Biochemist: The target is Arabidopsis thaliana pectinesterase inhibitor 1: ITSSEMSTICDKTLNPSFCLKFLNTKFASPNLQALAKTTLDSTQARATQTLKKLQSIIDGGVDPRSKLAYRSCVDEYESAIGNLEEAFEHLASGDGMGMNMKVSAALDGADTCLDDVKRLRSVDSSVVNNSKTIKNLCGIALVISNMLPRN

The starting nanobody, numbered sequentially, is: QLQLVETGGGLVKPGGSLRLSCVVSGFTLRGYRMAWVRQAPGKELEWVSSIRSIQGFPYYEDSVKGRFTISTDNAKNTLYLQMSSLKPEDTAVYYCARSRRPRSVRGIAHWGQGTQVTVSS

This is the structural model for those sequences.
Amino acid sequence: ITSSEMSTICDKTLNPSFCLKFLNTKFASPNLQALAKTTLDSTQARATQTLKKLQSIIDGGVDPRSKLAYRSCVDEYESAIGNLEEAFEHLASGDGMGMNMKVSAALDGADTCLDDVKRLRSVDSSVVNNSKTIKNLCGIALVISNMLPRN
Amino acid sequence: QLQLVETGGGLVKPGGSLRLSCVVSGFTLRGYRMAWVRQAPGKELEWVSSIRSIQGFPYYEDSVKGRFTISTDNAKNTLYLQMSSLKPEDTAVYYCARSRRPRSVRGIAHWGQGTQVTVSS
Repeated sequence: ITSSEMSTICDKTLNPSFCLKFLNTKFASPNLQALAKTTLDSTQARATQTLKKLQSIIDGGVDPRSKLAYRSCVDEYESAIGNLEEAFEHLASGDGMGMNMKVSAALDGADTCLDDVKRLRSVDSSVVNNSKTIKNLCGIALVISNMLPRN
Repeated sequence: QLQLVETGGGLVKPGGSLRLSCVVSGFTLRGYRMAWVRQAPGKELEWVSSIRSIQGFPYYEDSVKGRFTISTDNAKNTLYLQMSSLKPEDTAVYYCARSRRPRSVRGIAHWGQGTQVTVSS
């Protein structure tokens, strides 16, 4: 992946500086399909970490209002992880459109979680920060999905 | 303060075309899922189309696929719905919305005031 390709990808995202920082750690990726795979792997790892954190928060006990918001986030992240698994399958089969649609659904889940928890007086910062990171990674994956060869 | 203002509605004959516009202020539409929804007389709100302007594929309700095209102009902070091959059943008030779901009115955060589309002979 060339410096020009990285710039092209990142200029199409909402957070180009995050994108450049992320892609610079992936300079060894030989092509867009390998970069897409690495990006999805990173997104799924962060989503899984966030789901575990949410479960820990709920299990540790929170007030009823916070519990409802965090349970909503659990539902969204379970769905997002499933969508990311399907996105990976679409990528492996050369289906950029299918990958795009599943990544977009996973991004919607992170958006929804953020919206639900921002109404709380006090919110776990790692849930917020992880959700923002997941949105940024999904944005990168969306750009790459649209650059993949189409039949 | 968030505002979504729809324009472009009107009376049109079956088979005709209209382009709806939604000018957004108070947020940059580029970062969000935007949707068109409609309400026909005596009916519930119906989701029509949605898009994330940044690299997302558009979604369409089945009855409008191939006839309607959703798009954005990020420089003008404006959402569009190009409607063609209009049918009497497309008659409704059309609303611009910021949505949380690709195919649903559920979780819609913000609404415009609507613009009337009437398809009649």

Structural biologist: Every structure and binding outcome here comes from computation rather than experiment.

Biochemist: The binder's CDR2 Arg52 rests against target Leu107 and forms salt bridges with Asp108 and Asp111. How does Arg52→Phe fare?

Structural biologist: Predicted binding is impaired, and no reliable pose emerges. Phenylalanine probably gives up both salt bridges without enough in return.

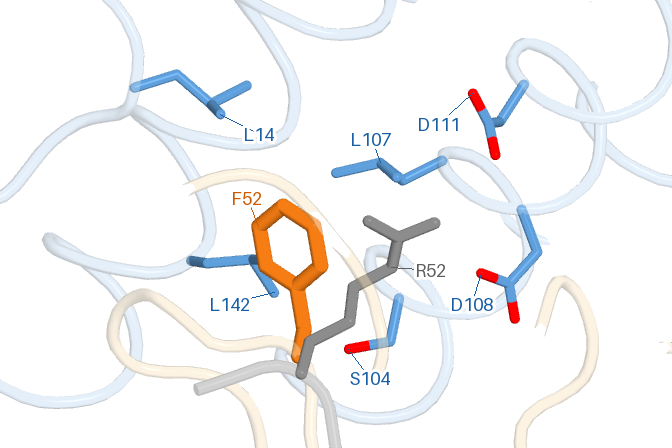
Arg52→Phe near target Leu107, Asp108 and Asp111, with the old side chain gray, the new orange and target residues blue. Dashes in these pictures mark polar contacts in a single prediction; the description keeps to bonds found in a majority of the models.

Biochemist: In CDR3, Arg101 pairs with target Glu76. Does Arg101→Asp weaken the interaction?

Structural biologist: Yes, the modelled interaction weakens. The pose is uncertain, but an acid facing Glu76 would plausibly turn attraction into repulsion.

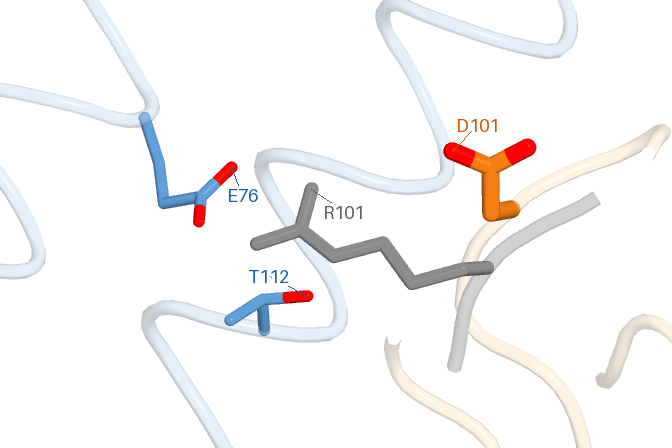
Arg101→Asp with target Glu76 and Thr112.

Biochemist: Gly31 in CDR1 grazes target Leu14, Phe57 in CDR2 contacts target Met97 and Asn100, and Arg100 in CDR3 touches target Thr112 while bridging Asp115 and Asp116. What is expected of Gly31→Tyr, Phe57→Val and Arg100→Trp together?

Structural biologist: Likely poorer binding than the incumbent, our best design so far. Placement is unreliable; lost charge pairing or reduced packing could each contribute.

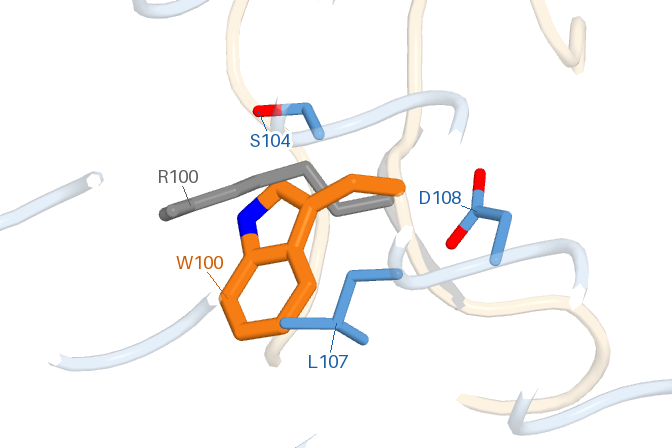
Arg100→Trp, binders superposed, with target Ser104, Leu107 and Asp108.

Biochemist: Arg52→Tyr and Arg100→Ala replace two salt-bridging residues, while Pro102→Asn replaces one that brushes target Asp108. Does this impair binding?

Structural biologist: Yes, by prediction, and the pose is unresolved. Removing two positive charges opposite an acidic surface is a likely cause.

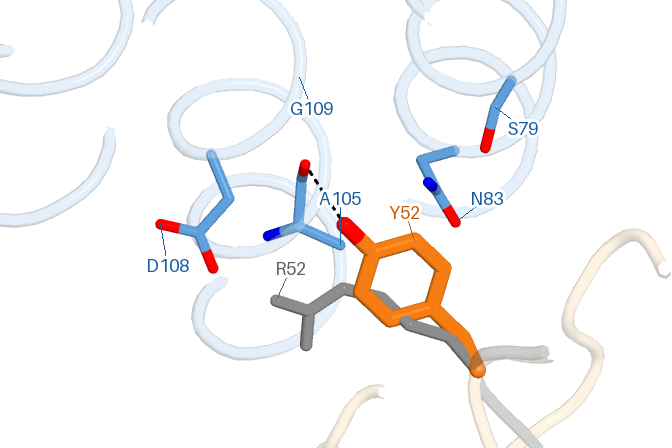
Arg52→Tyr, binders superposed, with target Asn83, Ala105 and Asp108.

Biochemist: In CDR1, Arg30 touches target Leu14 and hydrogen-bonds to the Thr13 backbone; Arg33 bonds to target Ser104 and pairs with Asp108. How would you classify Arg30→Pro, Gly31→Asp and Arg33→Asn combined?

Structural biologist: As reducing computed affinity, with no dependable pose. The loop becomes more negative and proline restricts its backbone, but these effects cannot be separated.

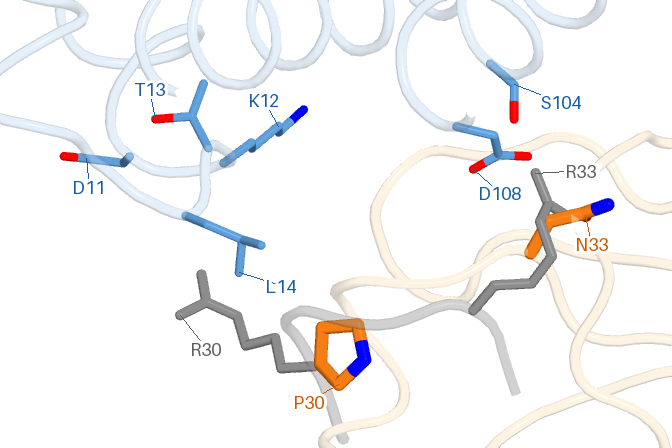
Arg30→Pro and Arg33→Asn with target Thr13, Leu14, Ser104 and Asp108.

Biochemist: Leu29 in CDR1 has no steady contact, Arg52 holds its two target aspartates, and Ile54 in CDR2 meets target Leu14. What comes of Leu29→Ile, Arg52→Tyr and Ile54→Val?

Structural biologist: Impaired binding is predicted. No trustworthy contacts emerge, though losing Arg52's salt bridges is again a suspect.

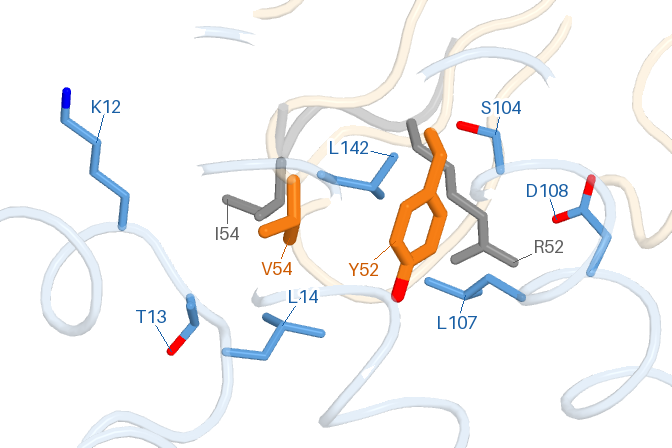
Arg52→Tyr and Ile54→Val with target Leu14, Leu107 and Asp108.

Biochemist: Does Arg100→Tyr alone, replacing the partner of target Asp115 and Asp116, weaken the interaction?

Structural biologist: Yes, it weakens in the model, leaving placement uncertain. This acidic pair seems to want a positive charge, which tyrosine lacks.

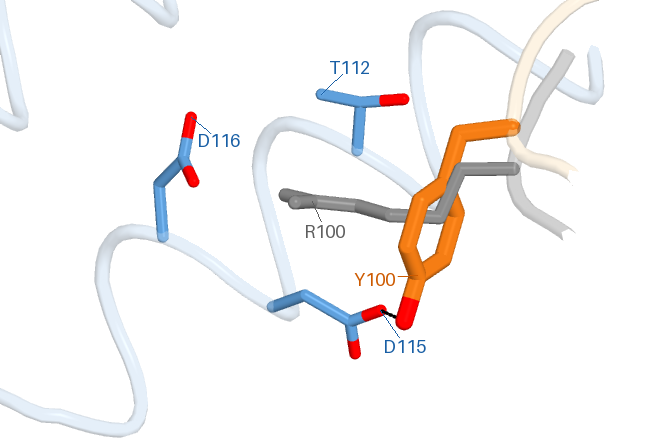
Arg100→Tyr with target Thr112, Asp115 and Asp116.

Biochemist: Ile54 contacts only target Leu14. What do you expect from Ile54→Tyr?

Structural biologist: Likely much better binding, making this the incumbent. Tyr54 lies against target Thr13, Leu14, Gly139 and Leu142 and hydrogen-bonds to the Gly139 backbone, while Arg52 gains a bond to target Ser104. The longer, polar-tipped aromatic apparently spans surface that isoleucine cannot reach.

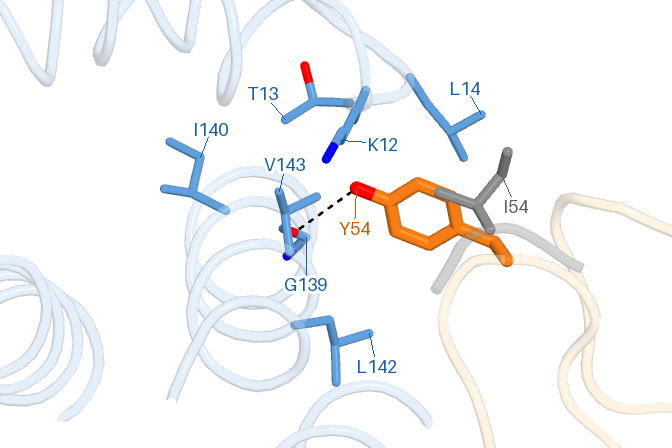
Ile54→Tyr with target Thr13, Leu14, Gly139 and Leu142.

Biochemist: Gly31→His, Arg52→Val and Tyr54→Trp alter both those residues, plus the glycine skimming target Leu14 and Asp111. Is binding impaired?

Structural biologist: Yes, predicted binding falls sharply, without a credible pose. Lost salt bridges or crowding by larger rings might be responsible.

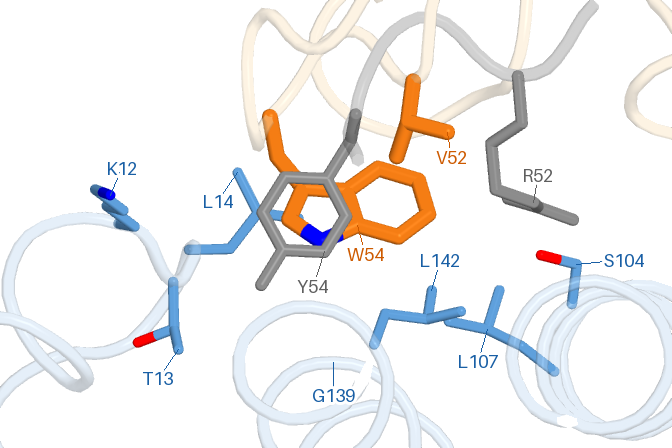
Tyr54→Trp and Arg52→Val with target Leu14, Leu107 and Gly139.

Biochemist: Gly56 lightly touches target Asn100, and Arg52 and Arg100 engage the target's aspartates. How do you classify Arg52→Phe, Gly56→Asn and Arg100→Ser?

Structural biologist: Strongly affinity-reducing, by prediction. The pose is unsettled, but the result echoes the earlier removal of both arginines.

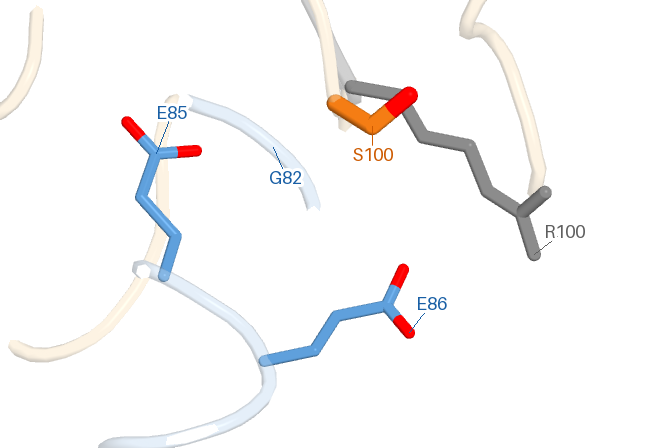
Arg100→Ser, binders superposed, with target Gly82, Glu85 and Glu86.

Biochemist: How would you characterise Gly31→Leu alone, at the edge of target Leu14 and Asp111?

Structural biologist: Modelled binding is greatly impaired. Leu31 meets target Leu14, and Gln55 gains bonds to target Asn100 and Ser104. However, Arg52 loses its Ser104 bond, and Tyr54 exchanges its target Thr13 contact and Gly139 bond for contact with Leu107. Added bulk seems to disturb its neighbours in this design.

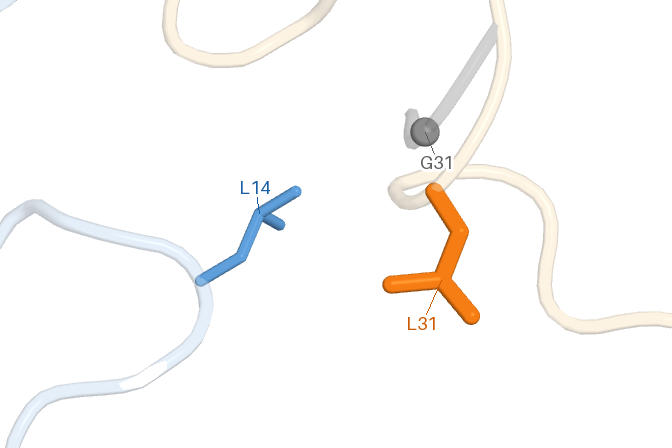
Gly31→Leu with target Leu14.

Biochemist: Arg30 touches target Leu14, Arg52 retains its salt bridges, and Phe57 covers target Met97 and Asn100. Do Arg30→Ile, Arg52→Trp and Phe57→Tyr weaken the interaction?

Structural biologist: No, it is predicted to tighten slightly, and all three are kept. Ile30 still touches target Leu14, Trp52 lies on target Ser104 and Leu107, and Tyr57 adds hydrogen bonds to target Asn100 and Arg150. Tyr54 shifts from target Gly139 and Leu142 to Lys12. Together these may offset the lost salt bridges, though no single change can take credit.

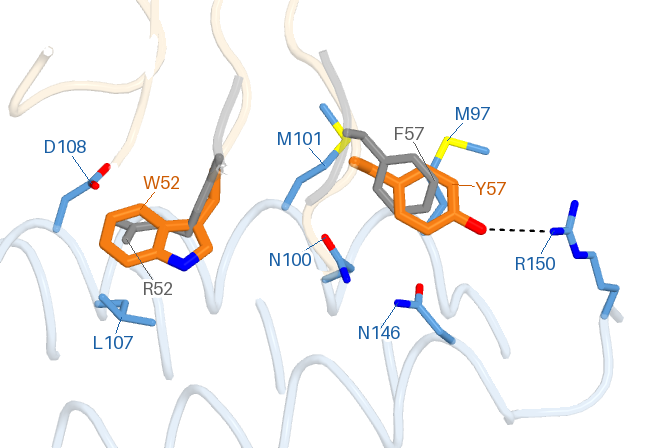
Arg52→Trp and Phe57→Tyr with target Met97, Asn100, Leu107 and Arg150.

Biochemist: Gln55 in CDR2 contacts target Val143 and hydrogen-bonds to Asn100 and Asn146. What is expected of Gln55→Glu?

Structural biologist: Likely far weaker binding than the incumbent, with no reliable pose. Glutamate has nearly the same shape, which points to the lost amide donor or the cost of burying a charge.

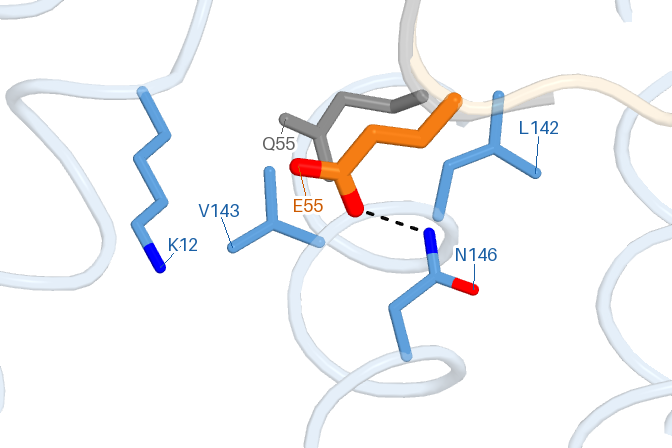
Gln55→Glu with target Leu142, Val143 and Asn146.

Biochemist: Ile30 meets target Leu14, Gly56 skims target Asn100, and Tyr57 engages target Met97, Asn100 and Arg150. Do Ile30→Phe, Gly56→Ile and Tyr57→Ser impair binding?

Structural biologist: Yes, severely in the prediction, and placement is doubtful. Serine removes the aromatic surface, and replacing glycine may strain the loop.

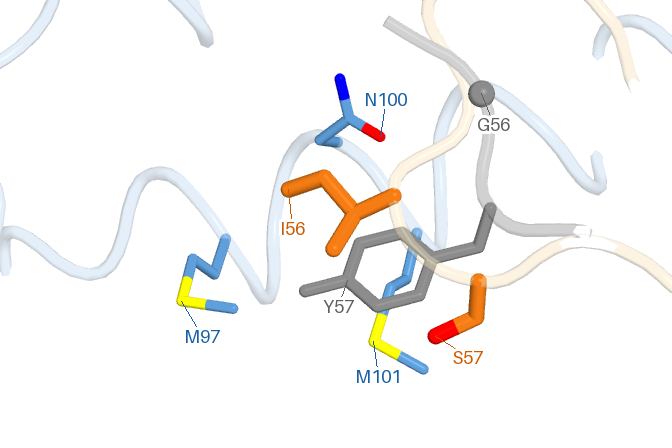
Tyr57→Ser and Gly56→Ile, binders superposed, with target Met97, Asn100 and Met101.

Biochemist: Gly31 borders target Leu14, Tyr54 covers target Lys12 through Leu14, and Arg101 pairs with target Glu76. How do you classify Gly31→Ile, Tyr54→Met and Arg101→His?

Structural biologist: As greatly reducing expected affinity. Without a dependable pose, crowding, the missing ring and the lost salt bridge all remain candidates.

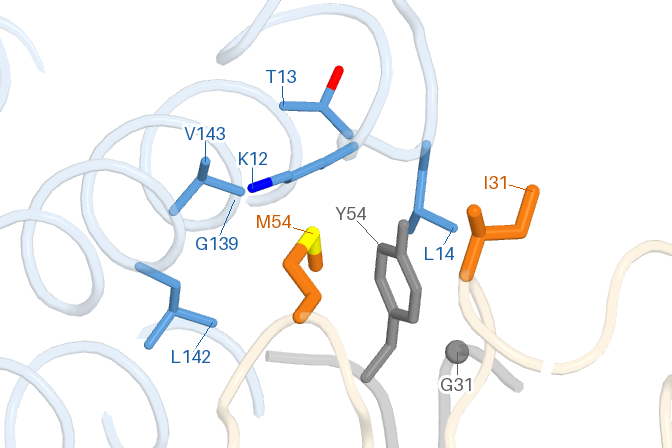
Tyr54→Met and Gly31→Ile with target Lys12, Thr13 and Leu14.

Biochemist: Tyr32 in CDR1 makes no lasting target contact. How does Tyr32→His fare?

Structural biologist: Predicted binding improves slightly, giving a new incumbent. His32 hydrogen-bonds to target Asp111, Trp52 gains contact with target Asp108 and Asp111, and Gln55 with target Leu142. The smaller ring may place a donor better beside the acid.

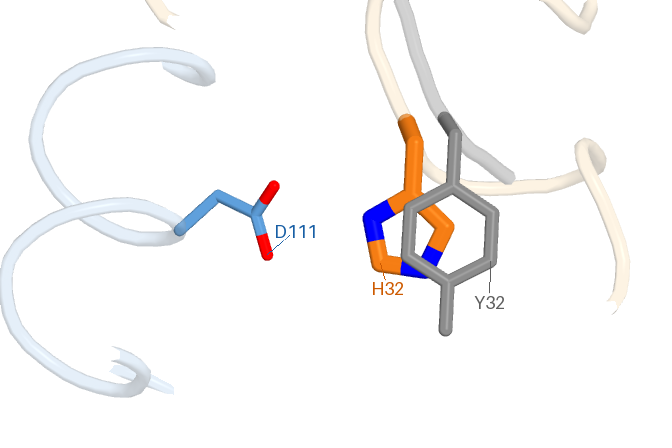
Tyr32→His with target Asp111.

Biochemist: Gly31 grazes target Leu14, Asp111 and Lys135; Trp52 covers target Ser104, Leu107, Asp108 and Asp111; Arg103 in CDR3 brushes target Met101. Do Gly31→Leu, Trp52→Leu and Arg103→Ser weaken the interaction?

Structural biologist: No, computed binding is essentially unaffected, so the incumbent stays. Leu31 hardly engages, Ser103 has no steady contact, and Leu52 keeps only target Ser104 and Leu107, while Tyr54 bonds to the target's Leu14 and Gly139 backbones instead of Lys12. Perhaps a smaller residue 52 accommodates Leu31, but the contacts do not settle it.

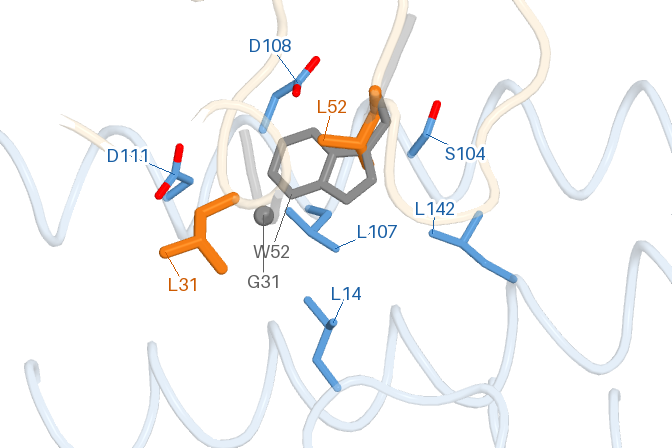
Trp52→Leu and Gly31→Leu with target Leu14, Ser104, Leu107 and Asp111.

Biochemist: Which design is best overall?

Structural biologist: The variant carrying Arg30→Ile, Tyr32→His, Arg52→Trp, Ile54→Tyr and Phe57→Tyr, confidently placed and predicted to bind far better than the start: QLQLVETGGGLVKPGGSLRLSCVVSGFTLIGHRMAWVRQAPGKELEWVSSIWSYQGYPYYEDSVKGRFTISTDNAKNTLYLQMSSLKPEDTAVYYCARSRRPRSVRGIAHWGQGTQVTVSS

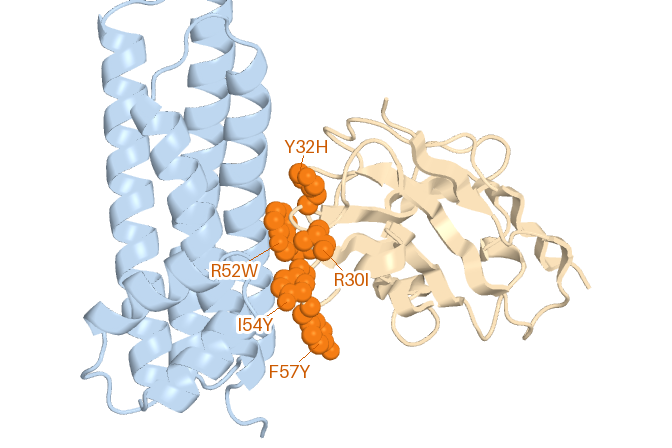
The final complex, target pale blue and binder pale orange, with changed side chains as orange spheres.

Biochemist: What does this target want from a binder?

Structural biologist: The predictions favor positive charges and hydrogen-bond donors facing its acidic helices. Binder Arg33 meets target Asp108, His32 meets Asp111, Arg98 meets Asp111 and Asp115, Arg100 meets Asp115 and Asp116, and Arg101 meets Glu76.

They also favor an aromatic CDR2. Tyr54, against the target's Lys12 to Leu14 stretch, brings the one large gain. Tyr57 and Tyr59 cover target Met97, Asn100 and Met101, while Gln55 offers a neutral amide to target Asn146. Binder position 52 accepts tryptophan or leucine alongside other changes, although phenylalanine alone is unfavorable in the starting design.

They argue against acids at binder positions 55 and 101, removing Arg100, and bulk at position 31, which is tolerated only in the variant with Leu52 and Ser103.